Reshaping a minibinder against a fungal oxidoreductase

The target was an oxidoreductase, or possibly one domain of it, from the leotiomyceta group of fungi. Its site consisted mostly of loops and helices, with hydrophobic side chains lying among polar groups and exposed backbone.

Target sequence: MASLKDKVIAVTGAAGGIGSTTAVILASRGADLSLADRDLKALDRIAAEIRTTYKRDVLTTELDVSNSEQVNEWIASTVKHFSKLSGAVNLAGIVGKEFGLKAAHEVTDGDFDLVMATNVKGIMACQRAQLRHVEDGGSIVNTASVAGKMGMPNMLAYSASKHAVIGMTRVAAIENGHRNVRVNAIAPGSIDTKMLDIARQVNLSESDKGASPINRAGKPEEVGALIAFLLSDDAGFTTGAVYTIDGGLTP

Starting binder, 67 residues in three helices and connecting loops: EETVEEVIAIILKLDLDPVELFQFQELIESYDDGSDNGGGDMSEEELAEQLAQMLEQFAERKERRRR

Structure prediction before any mutation:
Amino acid sequence: MASLKDKVIAVTGAAGGIGSTTAVILASRGADLSLADRDLKALDRIAAEIRTTYKRDVLTTELDVSNSEQVNEWIASTVKHFSKLSGAVNLAGIVGKEFGLKAAHEVTDGDFDLVMATNVKGIMACQRAQLRHVEDGGSIVNTASVAGKMGMPNMLAYSASKHAVIGMTRVAAIENGHRNVRVNAIAPGSIDTKMLDIARQVNLSESDKGASPINRAGKPEEVGALIAFLLSDDAGFTTGAVYTIDGGLTP
Amino acid sequence: EETVEEVIAIILKLDLDPVELFQFQELIESYDDGSDNGGGDMSEEELAEQLAQMLEQFAERKERRRR
């Protein structure tokens, strides 16, 4: 397993399904964590579990990533608390209110702006603050999507935003290689975070349907393991990469 | 009147194609147990409405294919 012993990792979207599972995995591998999300109560529950089970230090911060002042304060407080920053995972994102519903000619400016503010500006601001503070040899993982690598109908704003994440990842990687700071993106396909709980309530015998060659949705733990690898010293020659994790959906 | 859980249960019984399944699962992942993933303003009511509209479109496409 990839070791993260004594690394300090900042995580946005940490209260979400992938984010909470990822936080637990990073702590289980020896990391101390600075967790950020809009839902402070959910963060505090995750932090308590991590402190109890893995005996790691956890800082929690209520954060809107589209607010650059909050982002700067978050990273500054992380460094103040832990005396360093070893890496980050930028998982925060939204799909928008029109996702799955509006064709390209029907997209509203309001929804487009909302998606771009979180998924693009939010990652830009987080990455910017993290690059300013991360120690040499550090690692940043951004979250794109298979939608950032291809087109699908009725998700123009989301797809555009995830393509932009890949662009920002590549730029940051090229600029920071001289410090041995690595910047990579993951591109998940369908990941099952809440559906098992809901499916159990309905008694669905076929709830594990998938569309990929590996014929199921991915597990949050599988995404978290890839993130942990990319954060670890084992990934020391990997930078500027986009790692698809989609069960073969977009080969 | 239908809850998010009720709409999800109905959608899961449909025979979704790969794009529909991706859209559905991304929407659910974007919403989680009372938090957003960084700045979205989707309330539980807004999620229920978006899921219901998505269900309607999925059902309409399947009816057209049966013709």
């Amino acid at each position: 397993m990839a070791s993260l012993k004594d690394k300090v990792i900042a995580v946005t979207g940490a209260a979400g399904g992938i984010g909470s599972t990822t936080a637990v995995i990073l702590a289980s591998r020896g990391a101390d964590l600075s967790l950020a999300d809009r839902d402070l109560k959910a963060l505090d529950r995750i932090a308590a579990e991590i402190r109890t089970t893995y005996k790691r230090d956890v800082l929690t911060t209520e954060l809107d990533v589209s607010n650059s002042e909050q982002v700067n304060e978050w990273i500054a407080s992380t460094v103040k608390h832990f005396s360093k920053l070893s890496g980050a995972v930028n998982l925060a994102g939204i799909v928008g209110k029109e996702f799955g519903l509006k064709a390209a000619h029907e997209v509203t400016d309001g929804d487009f702006d909302l998606v771009m503010a979180t998924n693009v500006k939010g990652i830009m601001a987080c990455q910017r603050a993290q690059l300013r503070h991360v120690e040499d040899g550090g690692s940043i993982v951004n979250t794109a999507s298979v939608a950032g690598k291809m087109g699908m109908p009725n998700m123009l704003a989301y797809s555009a935003s995830k393509h932009a994440v890949i662009g920002m990842t590549r730029v940051a990687a090229i600029e920071n290689g001289h410090r041995n700071v690595r910047v990579n993106a993951i591109a998940p396909g369908s990941i099952d975070t809440k559906m098992l709980d809901i499916a159990r309530q309905v008694n669905l015998s076929e709830s594990d349907k998938g569309a990929s060659p590996i014929n199921r949705a991915g597990k949050p733990e599988e995404v978290g393991a890839l993130i942990a690898f990319l954060l670890s010293d084992d990934a020391g020659f990997t930078t500027g990469a986009v790692y698809t994790i989609d069960g073969g959906l977009t080969p | 009147e239908e809850t998010v859980e009720e709409v999800i249960a109905i959608i899961l019984k449909l025979d979704l194609d790969p794009v529909e399944l991706f859209q559905f699962q991304e929407l659910i992942e974007s919403y989680d147990d009372g938090s957003d993933n960084g700045g979205g303003d989707m309330s539980e009511e807004e999620l229920a409405e978006q899921l219901a509209q998505m269900l309607e479109q999925f059902a309409e496409r399947k009816e057209r294919r049966r013709r």

All structures and outcomes here were computed rather than measured. Each candidate carried replacements in the binder and was compared with its parent, the running best.

Phe22→Glu made the binder's predicted binding far worse. In the second helix, Phe22 had nestled against target Val146, Ala147, Met152, Met155 and Gly189. The candidate could not be placed reliably, but a carboxylate would probably pay heavily for leaving water to enter this nonpolar pocket. The starting design was retained.

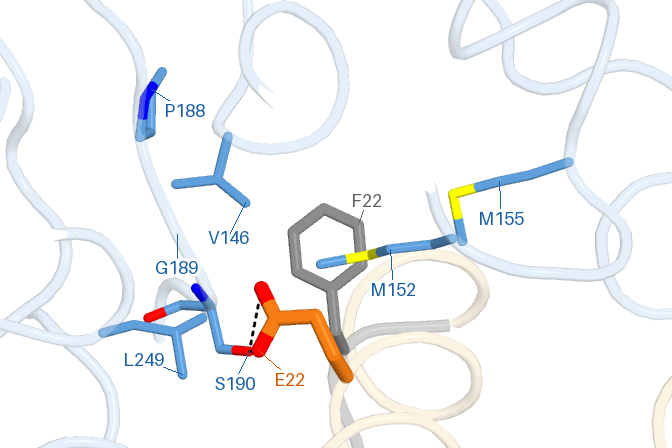
Phe22→Glu, with the old side chain gray, the new one orange and target residues, including Val146, Met152 and Met155, blue. Throughout, dashed lines are the polar contacts of just the one model drawn; only those that persist from model to model count as bonds in the text.

Introducing Phe22→Ala/Leu27→Ser/Ile28→Val brought a steep decline in predicted binding and left the pose uncertain. Besides removing the pocket's ring, it shrank binder Leu27, which had rested on target Phe99, and binder Ile28, which had grazed target Met195. Lost hydrophobic packing was a likely cause, though no single replacement could be blamed.

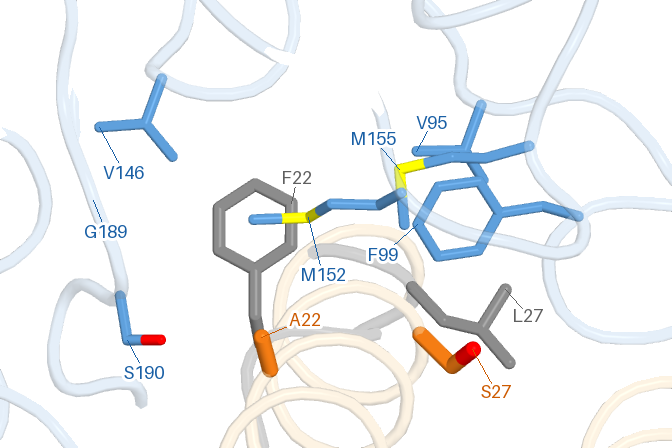
Phe22→Ala/Leu27→Ser near target Phe99, Val146 and Met155.

With Ser35→Asn/Gln50→Tyr, the modelled interaction was essentially undisturbed. In the third helix, Gln50 had hydrogen-bonded to the backbone of target Gly96, Lys97 and Phe99. Tyrosine kept only the last bond while packing against target Lys97 and Leu101, perhaps an even trade. Binder Asn35 found no steady partner, and neither replacement was kept.

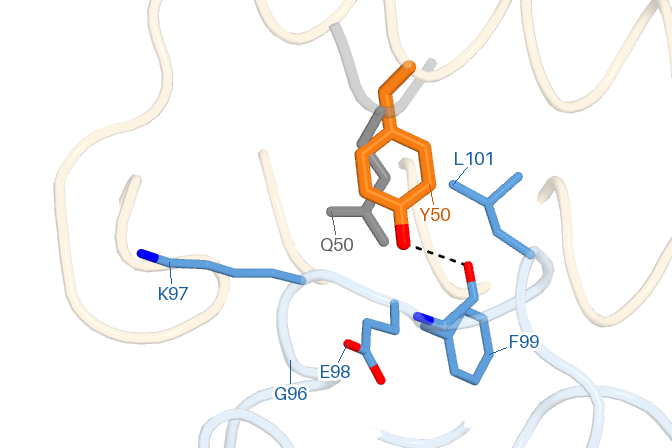
Gln50→Tyr beside target Lys97, Phe99 and Leu101.

For Leu12→Lys/Gln23→Arg/Ser35→Gly, the predicted consequence for complex formation was a large loss. Binder Gln23 had bonded to the backbone of target Pro153, while the other two positions only brushed the target. The added positive charges may have been poorly accommodated, but without a dependable pose the cause stayed open.

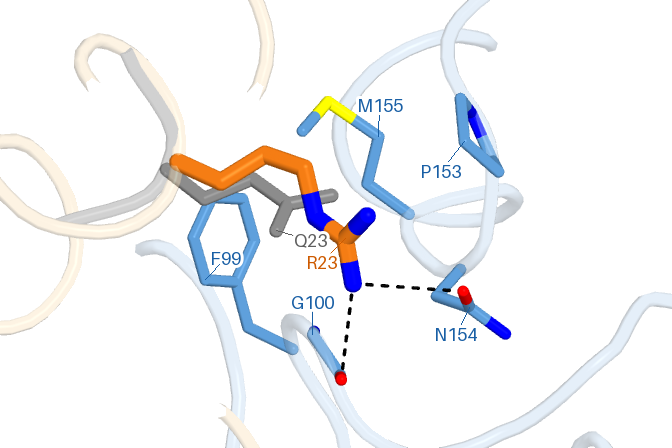
Gln23→Arg near target Pro153, Asn154 and Met155.

Pro18→Val/Glu29→Trp/Glu46→Trp/Gln50→Trp made the design bind worse in the prediction, with no trustworthy placement. Binder Pro18 had touched target Ala211, binder Glu29 had lain against target Ile18 and Thr193, and binder Glu46 had formed a salt bridge with target Lys97. Three bulky rings in place of polar side chains plausibly crowded the site.

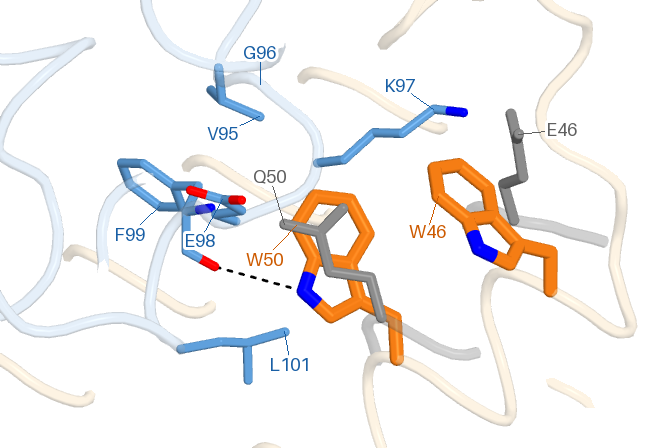
Glu46→Trp/Gln50→Trp beside target Lys97, Phe99 and Leu101.

Introducing Asp32→Glu/Asp36→Ile gave an improvement in predicted binding. Binder Asp32 had hardly reached the target. Longer by one methylene, glutamate packed against target Thr193, Lys194 and Met195 and hydrogen-bonded to the backbone of the latter two. Binder Leu12 also gained packing on target Ala199 and Arg200. Binder Ile36 had no steady contact, so the added reach was the likelier explanation, though untested alone. This candidate became the running best.

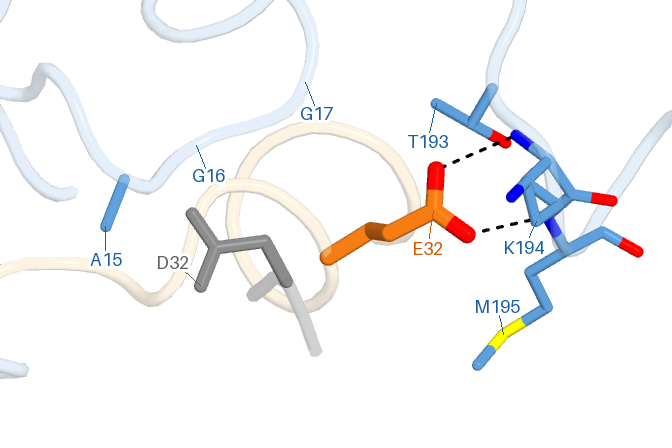
Asp32→Glu beside target Thr193, Lys194 and Met195.

Owing to Glu26→Phe/Ile36→Leu, the modelled interaction was undermined. Binder Glu26 had hydrogen-bonded to target Tyr158. Phenylalanine packed against target Val95, Phe99 and Tyr158 but could not form that bond. Although binder Leu36 gained a backbone bond with target Ile94, the new contacts apparently did not compensate, and the pair was dropped.

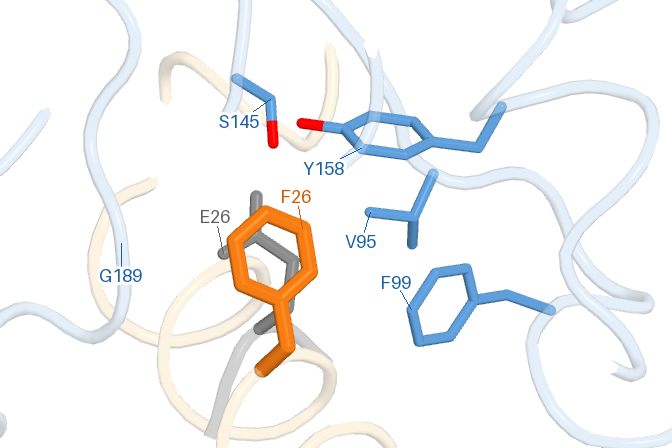
Glu26→Phe among target Val95, Phe99 and Tyr158.

Leu27→Val/Glu32→Phe/Asp33→Asn/Leu47→Phe meant a predicted loss for complex formation, and the pose shifted. Binder Phe32 lay against target Lys194 and Ile198 without glutamate's backbone bonds, and binder position 47 lost its hold on target Met195. Binder Val27 still met target Phe99, and binder Asn33 gained a bond to target Thr193. The result fitted an anchoring role for binder Glu32 without proving it.

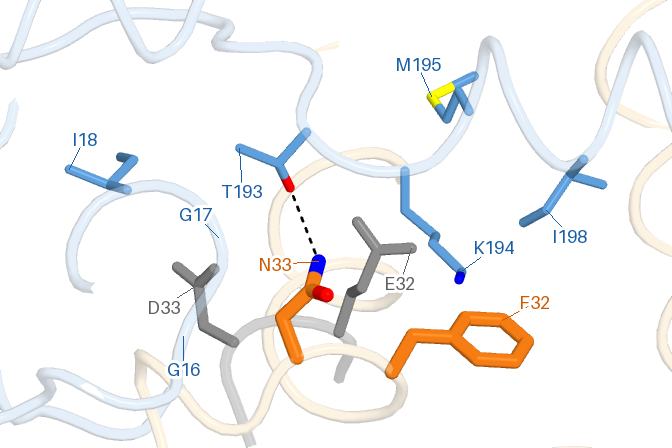
Glu32→Phe/Asp33→Asn near target Gly16, Thr193, Lys194 and Ile198.

Pro18→Gly/Leu21→Tyr/Ser35→Thr/Gln50→Tyr made predicted binding better, and all four were carried forward. Where binder Leu21 had touched target Gly210, tyrosine packed against target Ser190 and Asp208 and hydrogen-bonded to the latter. In the binder's loop, Thr35 settled against target Ile94 and formed a backbone bond with target Val95. Binder Tyr50 bonded to the backbone of target Lys97 and Phe99. It had earlier appeared in a neutral candidate, so the gain may have depended on its companions.

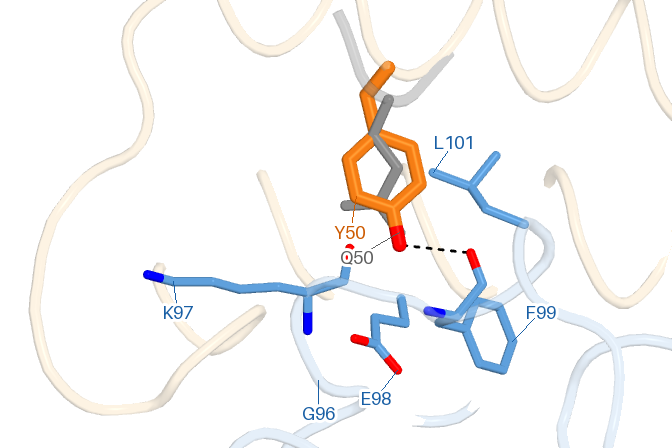
Gln50→Tyr alongside target Gly96, Lys97, Phe99 and Leu101.

Introducing Val19→Tyr/Ile28→Val/Asn37→Asp/Tyr50→Arg produced a decline in expected binding. Binder Arg50 kept tyrosine's partners, binder positions 28 and 37 kept theirs, and binder Tyr19 added target Met150. Binder Arg61 lost its packing against target Pro153, but the contacts did not clearly explain the decline.

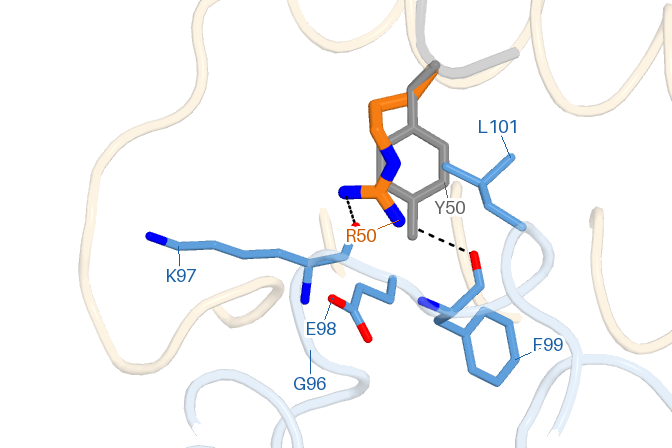
Tyr50→Arg beside target Lys97, Phe99 and Leu101.

With Phe22→Ser/Glu32→Asn/Thr35→Tyr/Arg61→Val, the computed interaction was severely undermined, and no reliable pose emerged. The binder gave up its pocket ring, its long glutamate, the threonine against target Ile94 and an arginine bonded to target Asn154. Any of these could have contributed.

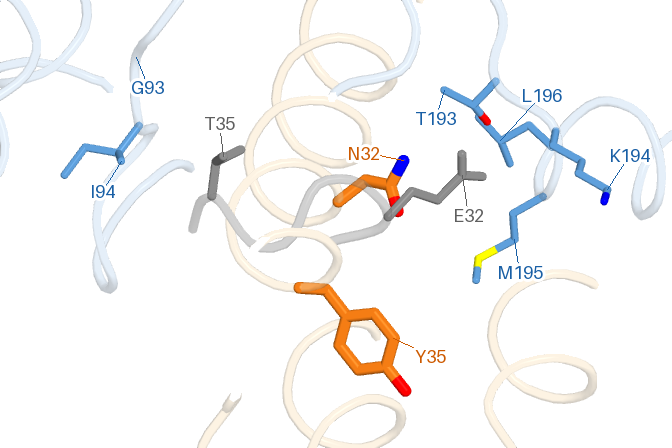
Glu32→Asn/Thr35→Tyr, laid onto the earlier design's pose, near target Ile94, Thr193 and Met195.

Ile8→Val/Val19→Tyr/Phe24→Leu/Ile28→Leu made no real difference to predicted complex formation. Binder position 8 moved from target Met195 to Ala199, and binder Tyr19 exchanged target Pro153 for Met150 and Leu249. Binder Leu24 only grazed target Leu196, while binder Leu28 preserved packing on target Met195 and Leu196. These hydrophobic contacts seemed adaptable, but the running best stood.

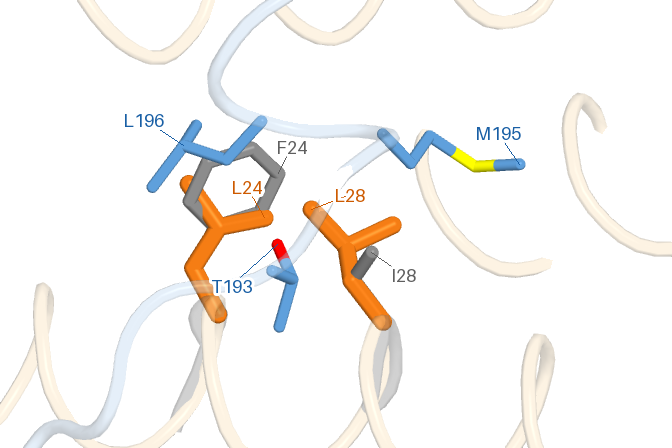
Phe24→Leu/Ile28→Leu near target Met195 and Leu196.

Leu12→Phe/Phe22→Leu/Phe24→Met made expected binding far worse and the placement doubtful. Binder Leu12 had rested on target Ala199 and Arg200, and binder Phe24 on target Leu196. As in every candidate lacking binder Phe22, the loss was large, suggesting that even leucine could not substitute for the ring, although the other replacements may have shared the blame.

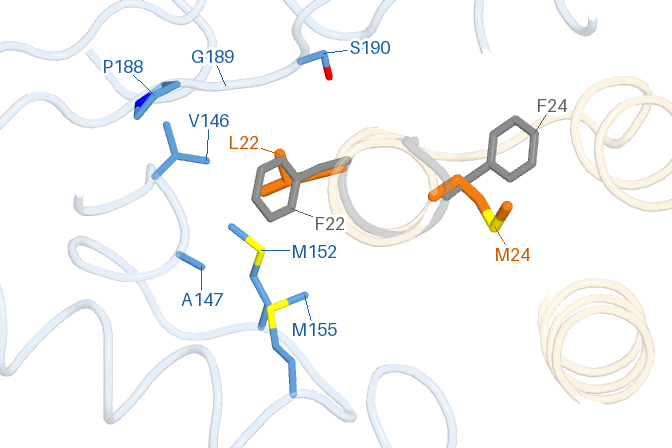
Phe22→Leu/Phe24→Met with target Val146, Ala147, Met152 and Met155.

Introducing Glu29→Gln alone yielded an improvement in predicted binding and a new running best. Both side chains packed against target Thr193, so the contacts offered no explanation. Glutamine has a similar shape without the charge and may have been easier to bury.

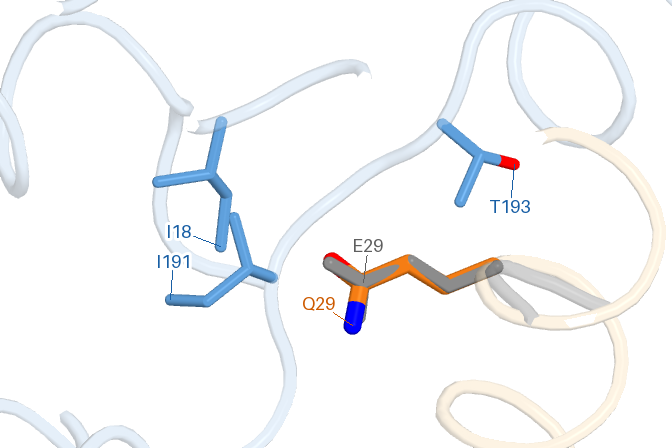
Glu29→Gln near target Ile18, Ile191 and Thr193.

Through Asp17→Thr/Gln25→Ala/Ser30→Ala, the modelled interaction was reinforced, and all three were kept. Binder Ala25 stayed against target Ser190 while giving up packing on target Leu196 and a hydrogen bond to target Arg200. Binder Ala30 still met target Val95, and binder position 17 remained peripheral. A methyl group may have suited that valine better than a hydroxyl did, and alanine favors helices, but neither effect was isolated.

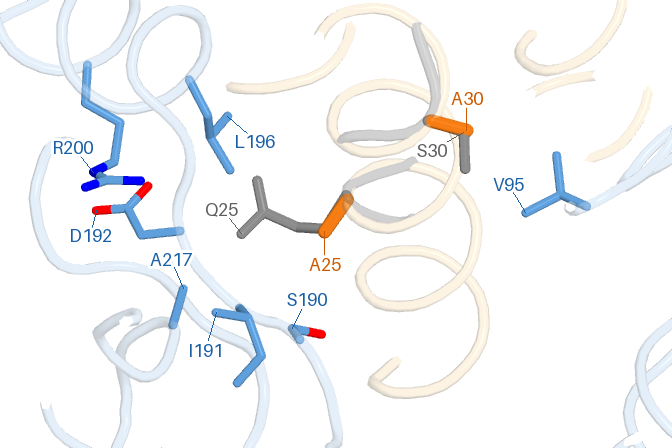
Gln25→Ala/Ser30→Ala near target Val95, Ser190 and Arg200.

For Gln23→Ala/Asn37→Asp, predicted complex formation was about unchanged. Binder position 23 lost its bond to the backbone of target Pro153 and most of its contact with target Met155, while binder Asp37 added a salt bridge to target Lys97. Either the effects cancelled or both were small, and the pair was not adopted.

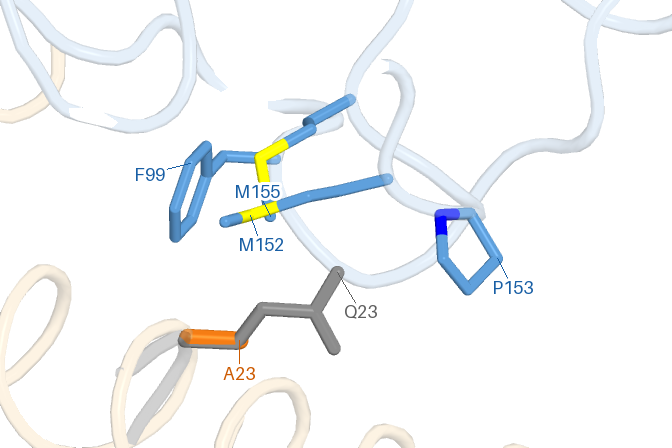
Gln23→Ala near target Phe99, Pro153 and Met155.

Gln23→Ala by itself made the design bind no differently in the prediction, and it too was set aside. The same contacts disappeared with no new salt bridge to offset them, suggesting that neither the glutamine's hydrogen bond nor the previous candidate's ion pair contributed much.

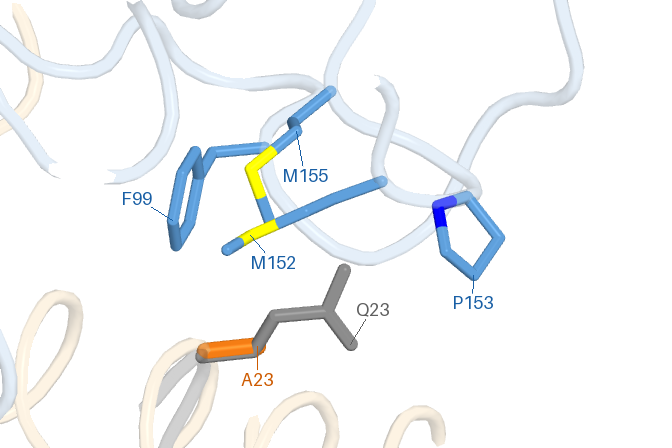
Gln23→Ala with target Phe99, Met152, Pro153 and Met155.

The overall best design, predicted to bind far better than the start, carried Asp17→Thr/Pro18→Gly/Leu21→Tyr/Gln25→Ala/Glu29→Gln/Ser30→Ala/Asp32→Glu/Ser35→Thr/Asp36→Ile/Gln50→Tyr, and its interface was modelled with confidence.

Final sequence: EETVEEVIAIILKLDLTGVEYFQFAELIQAYEDGTINGGGDMSEEELAEYLAQMLEQFAERKERRRR

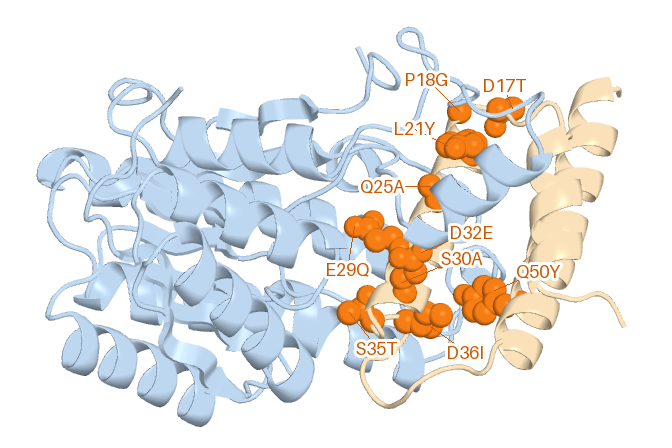
The whole final complex, with the target pale blue, the binder pale orange and side chains that differ from the start as orange spheres.

The predictions favored a binder whose second helix carried the interface. Its key side chains were phenylalanine at 22 for the pocket around target Val146, Met152 and Met155, a hydrogen-bonding glutamate at 26 for target Tyr158, and a glutamate at 32 long enough to reach the backbone of target Lys194 and Met195. Neutral glutamine was preferred to glutamate at binder position 29. Tyrosines at 21 and 50, threonine at 35 and alanines at 25 and 30 were favored only as parts of groups, while hydrophobic binder residues at 8, 12, 24 and 28 covered the target helix around Met195. The predictions argued against replacing binder Phe22 or exchanging its polar anchors at 26 and 32 for nonpolar rings, and they did not reward every added salt bridge or contact.